# Designing a minibinder against the copper chaperone NosL

The target was the copper chaperone NosL from Campylobacterota.

Target sequence: MRWIVVFLLSLILTGCSDKSGNSPIKSEGGKPVTFEIGKVFCPQCHMDLKSLKDSVELIEGKDVTLFDDIGCTVLWMKKKGIDPNSVKIWVFSRDTKHWIDAKKAFYSLTDATPMGYGFGAYENGKKGMISFDEMRMNMLRGLTLKDPRIRKKLLGY

Starting binder sequence: SPEEEALKRLILELLKDPEFRMRFKRQLYKLLRAADAAERGEPVEDESAFDFFYENGMSPDEIREFINFMRSAALDPRIQAYLDQ

Modelled complex:
Amino acid sequence: MRWIVVFLLSLILTGCSDKSGNSPIKSEGGKPVTFEIGKVFCPQCHMDLKSLKDSVELIEGKDVTLFDDIGCTVLWMKKKGIDPNSVKIWVFSRDTKHWIDAKKAFYSLTDATPMGYGFGAYENGKKGMISFDEMRMNMLRGLTLKDPRIRKKLLGY
Amino acid sequence: SPEEEALKRLILELLKDPEFRMRFKRQLYKLLRAADAAERGEPVEDESAFDFFYENGMSPDEIREFINFMRSAALDPRIQAYLDQ
């Protein structure tokens, strides 16, 4: 337990150097953009993007915001007052390994996703998957694998 | 445990500061993603997630206790409310 305190103190004391954000990223024609792995950050969880897997691109006009998990995208849009129907959202599919329309994708409930919510995105639907709108409502209600009761119900532990 | 609850309450107070919240979120998720991958026998994408353990010479038991506490904290609904901000 002493190491928890040491860790928390280290986070308090390291205040001056900050990986605060990405350089501006632009898209033409609402298309997904290429980004450099390890050099761009999710503004919701503050993790750098280590791979294309589970990555998300939110496009507002020409402006691109990157996320490492669709759950982060949902929380970001709520926080910023963004209507999902007013933007283009690309997610990197787990089955077909392509950028697909996040609003038309199918979402698992029990995948090991970067933030632990459990919503892996698929181009091809399977039994038990949910729609984008259902996934979004579950995120906003906290009905994810991050809830111990949901985790136990879905995974048995 | 009363000790774990006291630490969670300290974390909750610290999370009120947006700058601390950003740093805590980054390090927490970096650690937990790496720990989960290691337990599954999968490649760890960012080995620097364990630097704190190596820099402090933590024993295997101390590391396990640290990770278990952080997992418990990440599942606490009060803490989750801040992490979702």

All structures and outcomes were computed predictions, and none was measured in a laboratory.

## Trial 1: Y29V

If Y29V went ahead, the starting design was predicted to remain the better binder, so it stayed as the incumbent, the best design so far. Y29, in binder helix 2, lay against target C45, M47 and M115. Valine kept both methionines but lost C45, which binder K25 picked up. The short, branched side chain probably filled this surface less well than the ring.

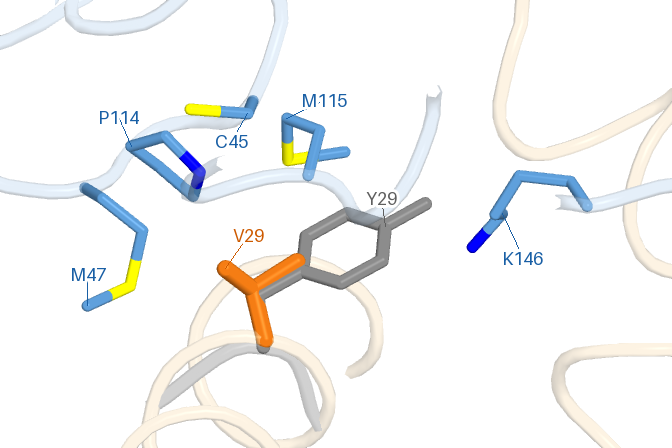
Y29V beside target C45, M47 and M115, with the old side chain gray, the new one orange and target residues blue. Here and below, any dashes link polar atoms that lie close in one sampled model; the description keeps to bonds found in a majority of the models.

## Trial 2: K25Q

The binder bearing K25Q underperformed the incumbent in the prediction and was dropped. K25, in helix 2, had donated a hydrogen bond to the backbone of target Q44 and rested against H46. Glutamine exchanged both for contact with target C45, while binder Y29 left C45 and hydrogen-bonded to target K146. Lysine's reach and charged tip seemed better suited to the backbone carbonyl.

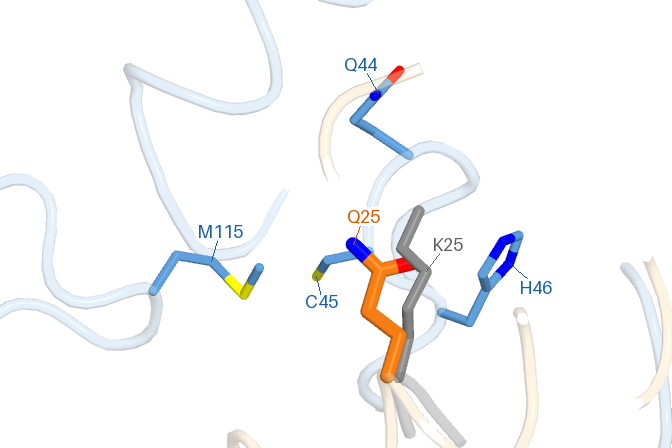
K25Q with target Q44, C45, H46 and M115.

## Trial 3: D51A

D51A appeared to improve predicted binding and was carried forward. Neither residue at this helix 3 position made a lasting target contact, so contacts did not explain the gain. Alanine favors helices more than aspartate does and may have steadied the neighboring binder residue F52, which faced the target.

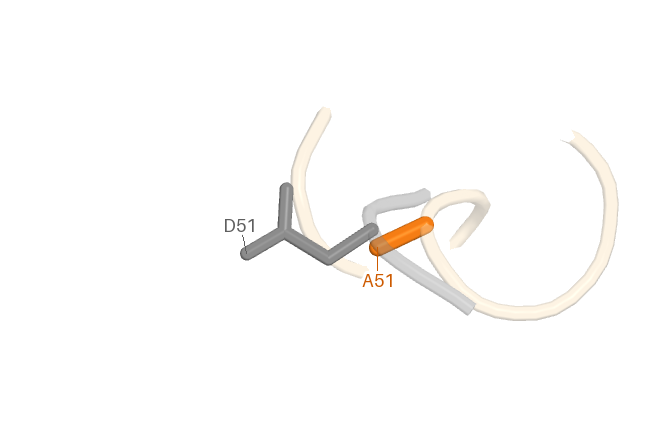
D51A, with no target residue near enough to draw.

## Trial 4: E19S

Benchmarked against the incumbent, the E19S variant ranked lower for predicted binding and was discarded. Neither side chain at this helix 2 position engaged the target consistently. Elsewhere, binder Q85 lost a backbone hydrogen bond to target Q44, and binder R40 approached the like-charged target R151, so the cost may have been indirect.

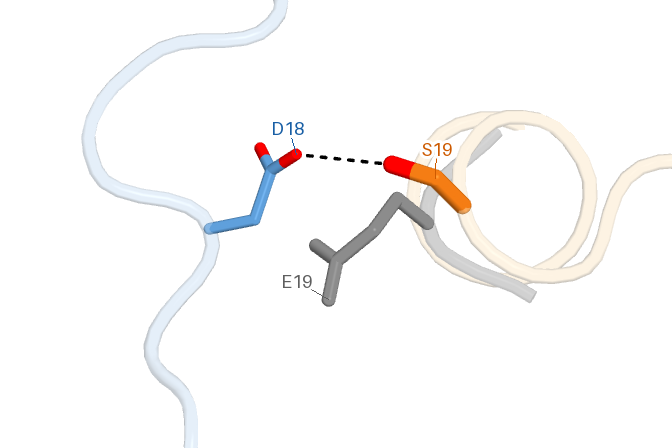
E19S with target D18.

## Trial 5: E55R

With E55R in place, the binder was expected to outperform the incumbent, and the mutation joined D51A. Position 55, in helix 3, had no persistent target contact before or after. The only contact change was the loss of a salt bridge between binder R26 and target D18, which offered no clear explanation. The charge reversal may have acted at longer range or within the binder.

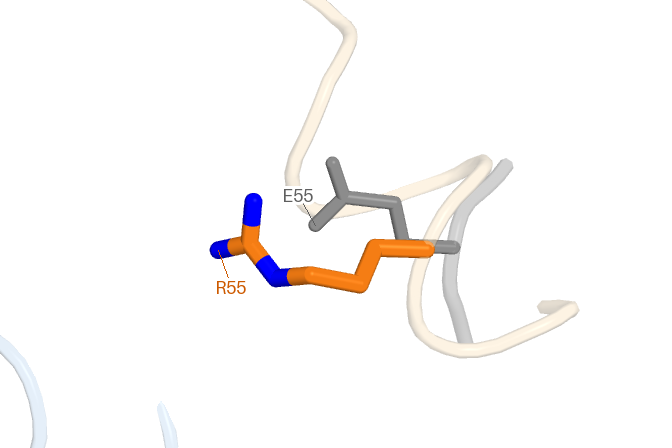
E55R, with no target residue near enough to draw.

## Trial 6: F52Y

The binder bearing F52Y performed much like the incumbent in the prediction, and F52 stayed. This helix 3 ring sat against target W3, V6 and F7. Tyrosine retained the packing with V6 and F7 and hydrogen-bonded to the backbone of W3 and F7. The cost of stripping water from its hydroxyl may have offset those bonds.

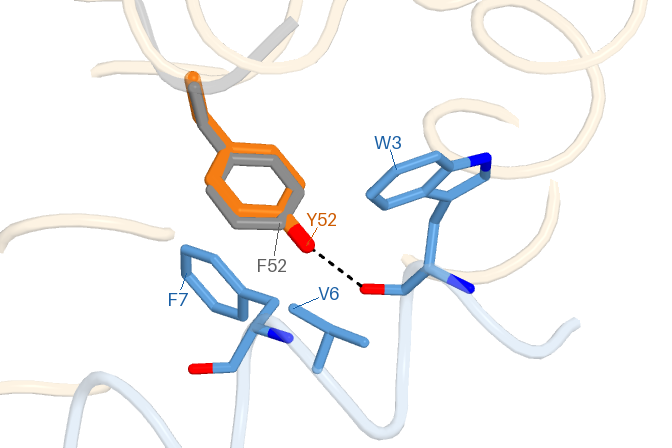
F52Y with target W3, V6 and F7.

## Trial 7: L10M+E19Q+E65R

L10M+E19Q+E65R appeared to leave predicted binding about the same and was not adopted. M10 in helix 1 met target L8 as leucine had, and R65 in helix 4 met target M1 as glutamate had. Q19 lost only a faint contact with target C16. The largely preserved packing fitted a neutral result, although opposing effects could have cancelled.

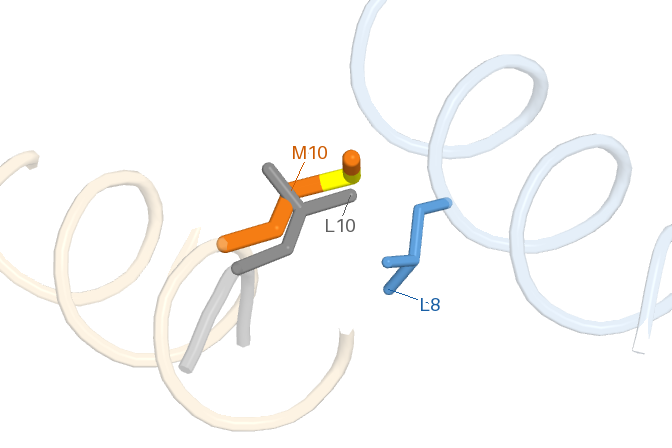
L10M with target L8.

## Trial 8: E3L+R23M+F69I

Set against the incumbent, the E3L+R23M+F69I variant ranked lower for computed binding and was rejected. L3 in helix 1 still touched target M1, and I69 in helix 4 still touched target M1 and I4, but binder E4 and E65 lost contact with M1.

In helix 2, R23 had hydrogen-bonded to the backbone of target L11 and leaned on T14. Methionine, whose side chain cannot donate that bond, only grazed them. This was a plausible cause, but no variant isolated it.

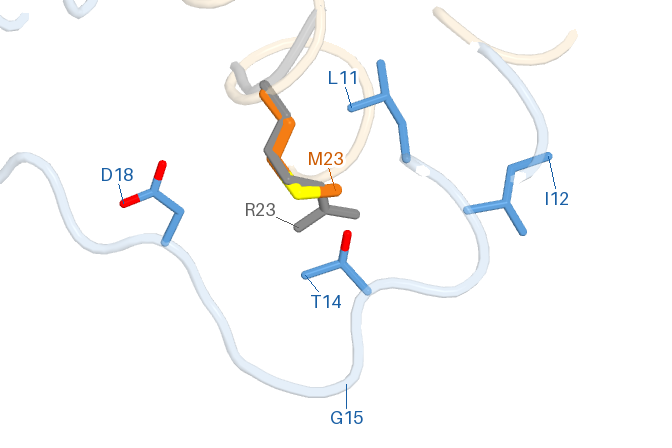
R23M with target L11, I12, T14, G15 and D18.

## Trial 9: R33L

If R33L were adopted, the incumbent was expected to be the better binder, so R33 stayed. Both side chains at this helix 2 position contacted target P114, while binder Q85 lost its backbone hydrogen bond to target K79. Local contacts did not explain the decline, though arginine's charge may have suited the nearby target D68.

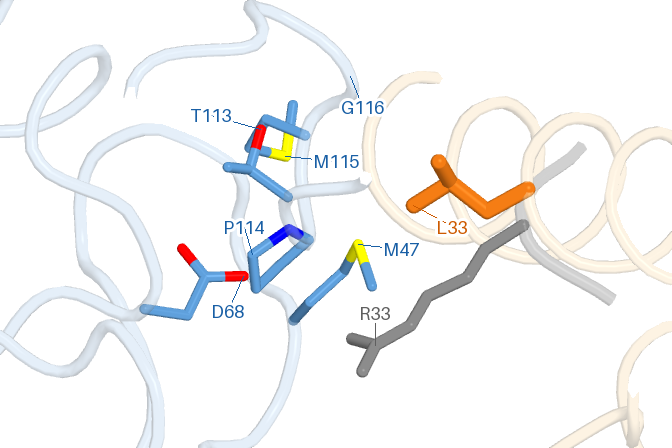
R33L with target M47, D68, P114 and M115.

## Trial 10: R26K

The binder bearing R26K was predicted to underperform the incumbent by a wide margin and was dropped. Like arginine, lysine at this helix 2 position lay against target H46, and it added a salt bridge to target D18. Binder L75 also gained contact with target K146.

These gains did not account for so large a decline. Arginine's flat guanidinium group may have fitted the H46 loop in a way that lysine's amine could not, despite their equal charge.

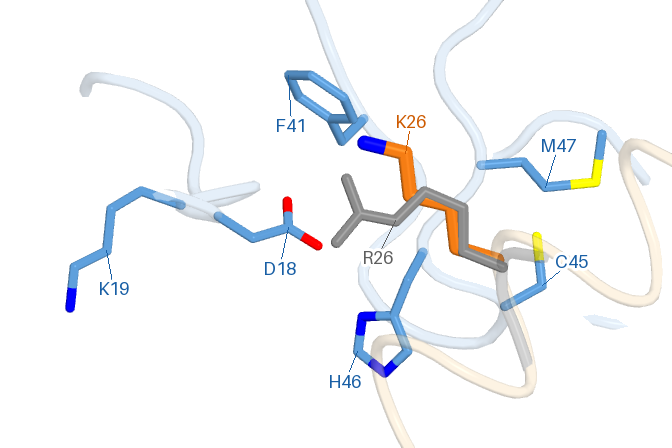
R26K with target D18, K19 and H46.

## Trial 11: R9E+E19A+R55E

R9E+E19A+R55E appeared to impair predicted binding severely and was discarded. Positions 9, in helix 1, and 55 had no stable target contact in either form, and A19 lost a marginal contact with target C16. Binder F24 lost target F7, while binder R26 regained its salt bridge to target D18. Undoing the favorable E55R probably contributed, but the effects could not be separated.

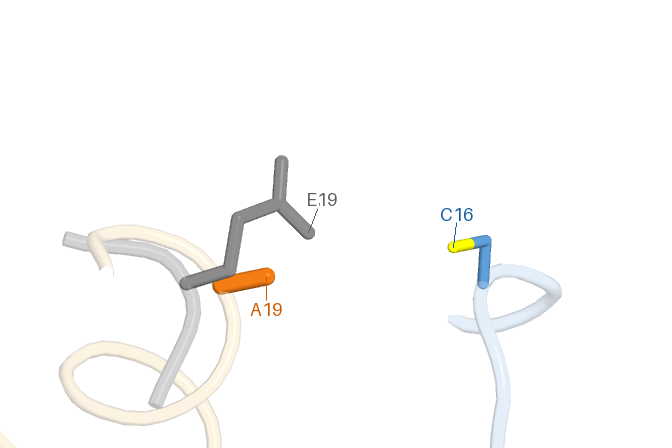
E19A with target C16.

## Trial 12: L14V

Benchmarked against the incumbent, the L14V variant ranked about equally for predicted binding and was not retained. L14 in helix 1 had covered target L8 and I12, whereas valine only brushed I12. Binder F20 also lost target L11, and binder R33 gained a hydrogen bond to the backbone of target P114. Either the lost packing mattered little or the new bond compensated.

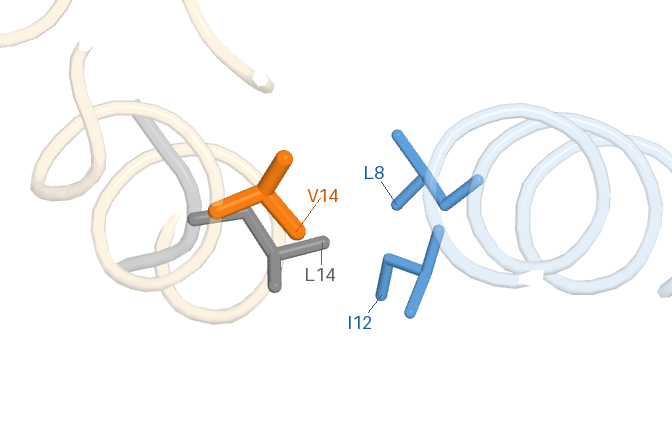
L14V with target L8 and I12.

## Trial 13: Q27R+L28I+Y82L

With Q27R+L28I+Y82L, the binder was predicted to surpass the incumbent, and all three mutations were carried forward. In helix 2, R27 kept glutamine's contact with target F7, and I28 reached F7 where leucine had not, although binder F24 lost it. Position 82 in helix 5 made no sustained target contact either way. Isoleucine's hydrophobic fit against the ring may have helped, but no single mutation could be credited.

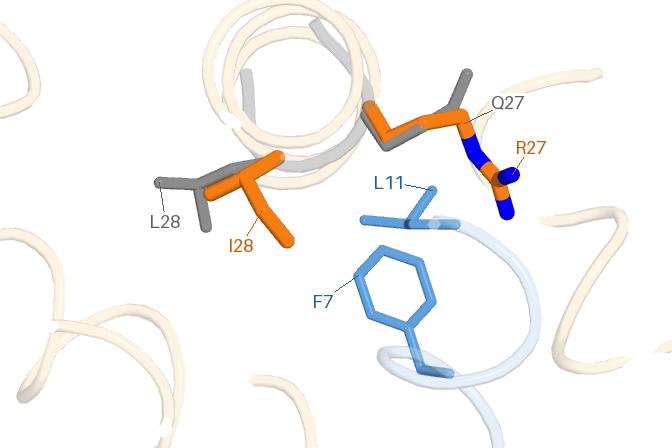
Q27R and L28I with target F7 and L11.

## Trial 14: K25I

The binder bearing K25I fell far short of the incumbent in the prediction and was rejected. Isoleucine touched target M47 but gave up H46 and the hydrogen bond to the Q44 backbone. Binder Y29 again exchanged target C45 for K146, and binder K30 came near the like-charged target K50. Together with K25Q, this suggested that lysine held helix 2 in register with the target loop.

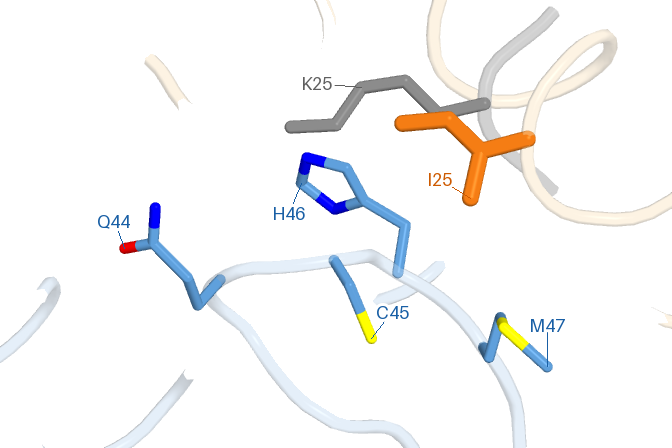
K25I with target Q44, C45, H46 and M47.

## Trial 15: E47P

E47P appeared to strengthen modelled binding and entered the incumbent. Neither residue made a regular target contact, leaving the gain unexplained at the interface. Position 47 lay at the start of helix 3, where proline is often well accommodated, and its rigid ring may have helped to set the backbone.

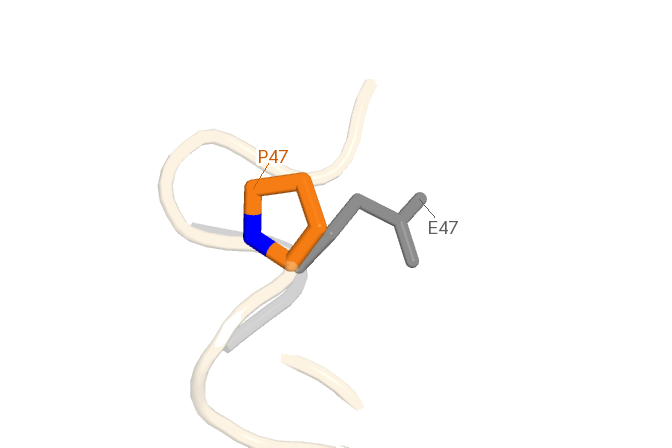
E47P, with no target residue near enough to draw.

## Trial 16: M22S+I28F+P47E

Compared with the incumbent, the M22S+I28F+P47E variant ranked far lower for predicted binding and was discarded. M22 in helix 2 had spanned target S20 and H46; serine kept H46 and hydrogen-bonded to it, but lost S20. F28 lost isoleucine's contact with target F7, and P47E undid a favorable mutation.

New polar contacts, including a salt bridge from binder R33 to target D68, did not rescue the variant. Reduced packing and the loss of proline could both have contributed.

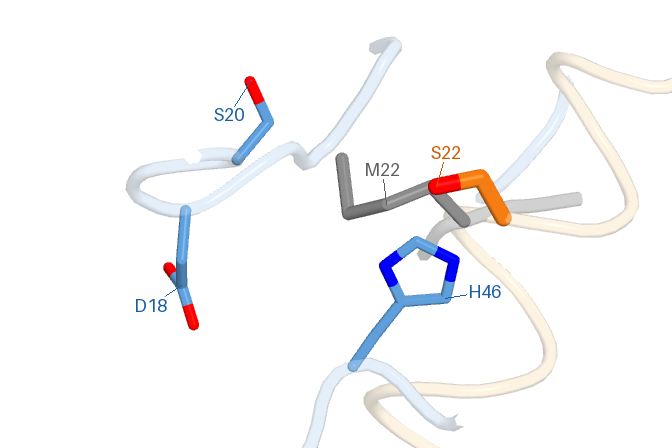
M22S with target D18, S20 and H46.

## The final design and what the target favored

The best design carried Q27R+L28I+E47P+D51A+E55R+Y82L. It ranked far above the start for predicted binding, and its interface was modelled with confidence.

Final binder sequence: SPEEEALKRLILELLKDPEFRMRFKRRIYKLLRAADAAERGEPVEDPSAFAFFYRNGMSPDEIREFINFMRSAALDPRIQALLDQ

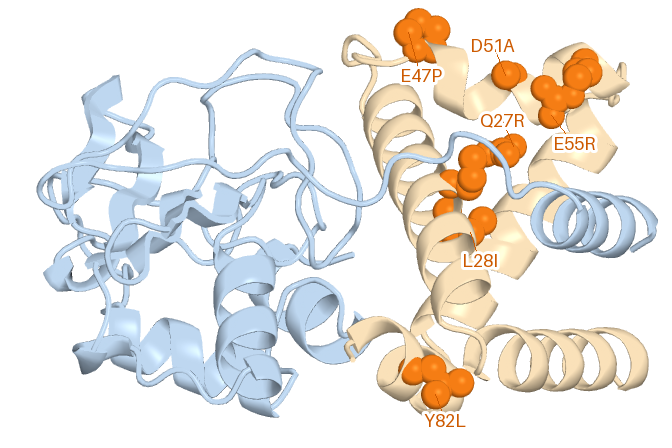
The final complex, with the target pale blue, the binder pale orange and side chains that differ from the start as orange spheres.

The predictions favored a hydrophobic face against the target's N-terminal helix. Binder F52, M58, F66, F69 and M70 covered the stretch from target M1 to F7, with I28 also meeting F7. Binder L10, I11, L14, F20 and F24 covered target L8, I12 and L11. Many of these positions went untested, but tyrosine at 52 and valine at 14 were tolerated.

Around target Q44 to M47 and P114 to M115, the predictions were more selective. They favored lysine at binder position 25 to reach the backbone, arginine at 26 and 33, and the large ring of tyrosine at 29. Keeping binder M22 and R23 was supported only by combined mutations.

Away from direct contact, the predictions favored proline, alanine and arginine over the acidic residues at binder positions 47, 51 and 55, though removing the acid at 19 brought no evident benefit. They argued against shortening the helix 2 side chains that met the target, treating lysine and arginine as interchangeable, or assuming that an added hydrogen bond or salt bridge meant a better design.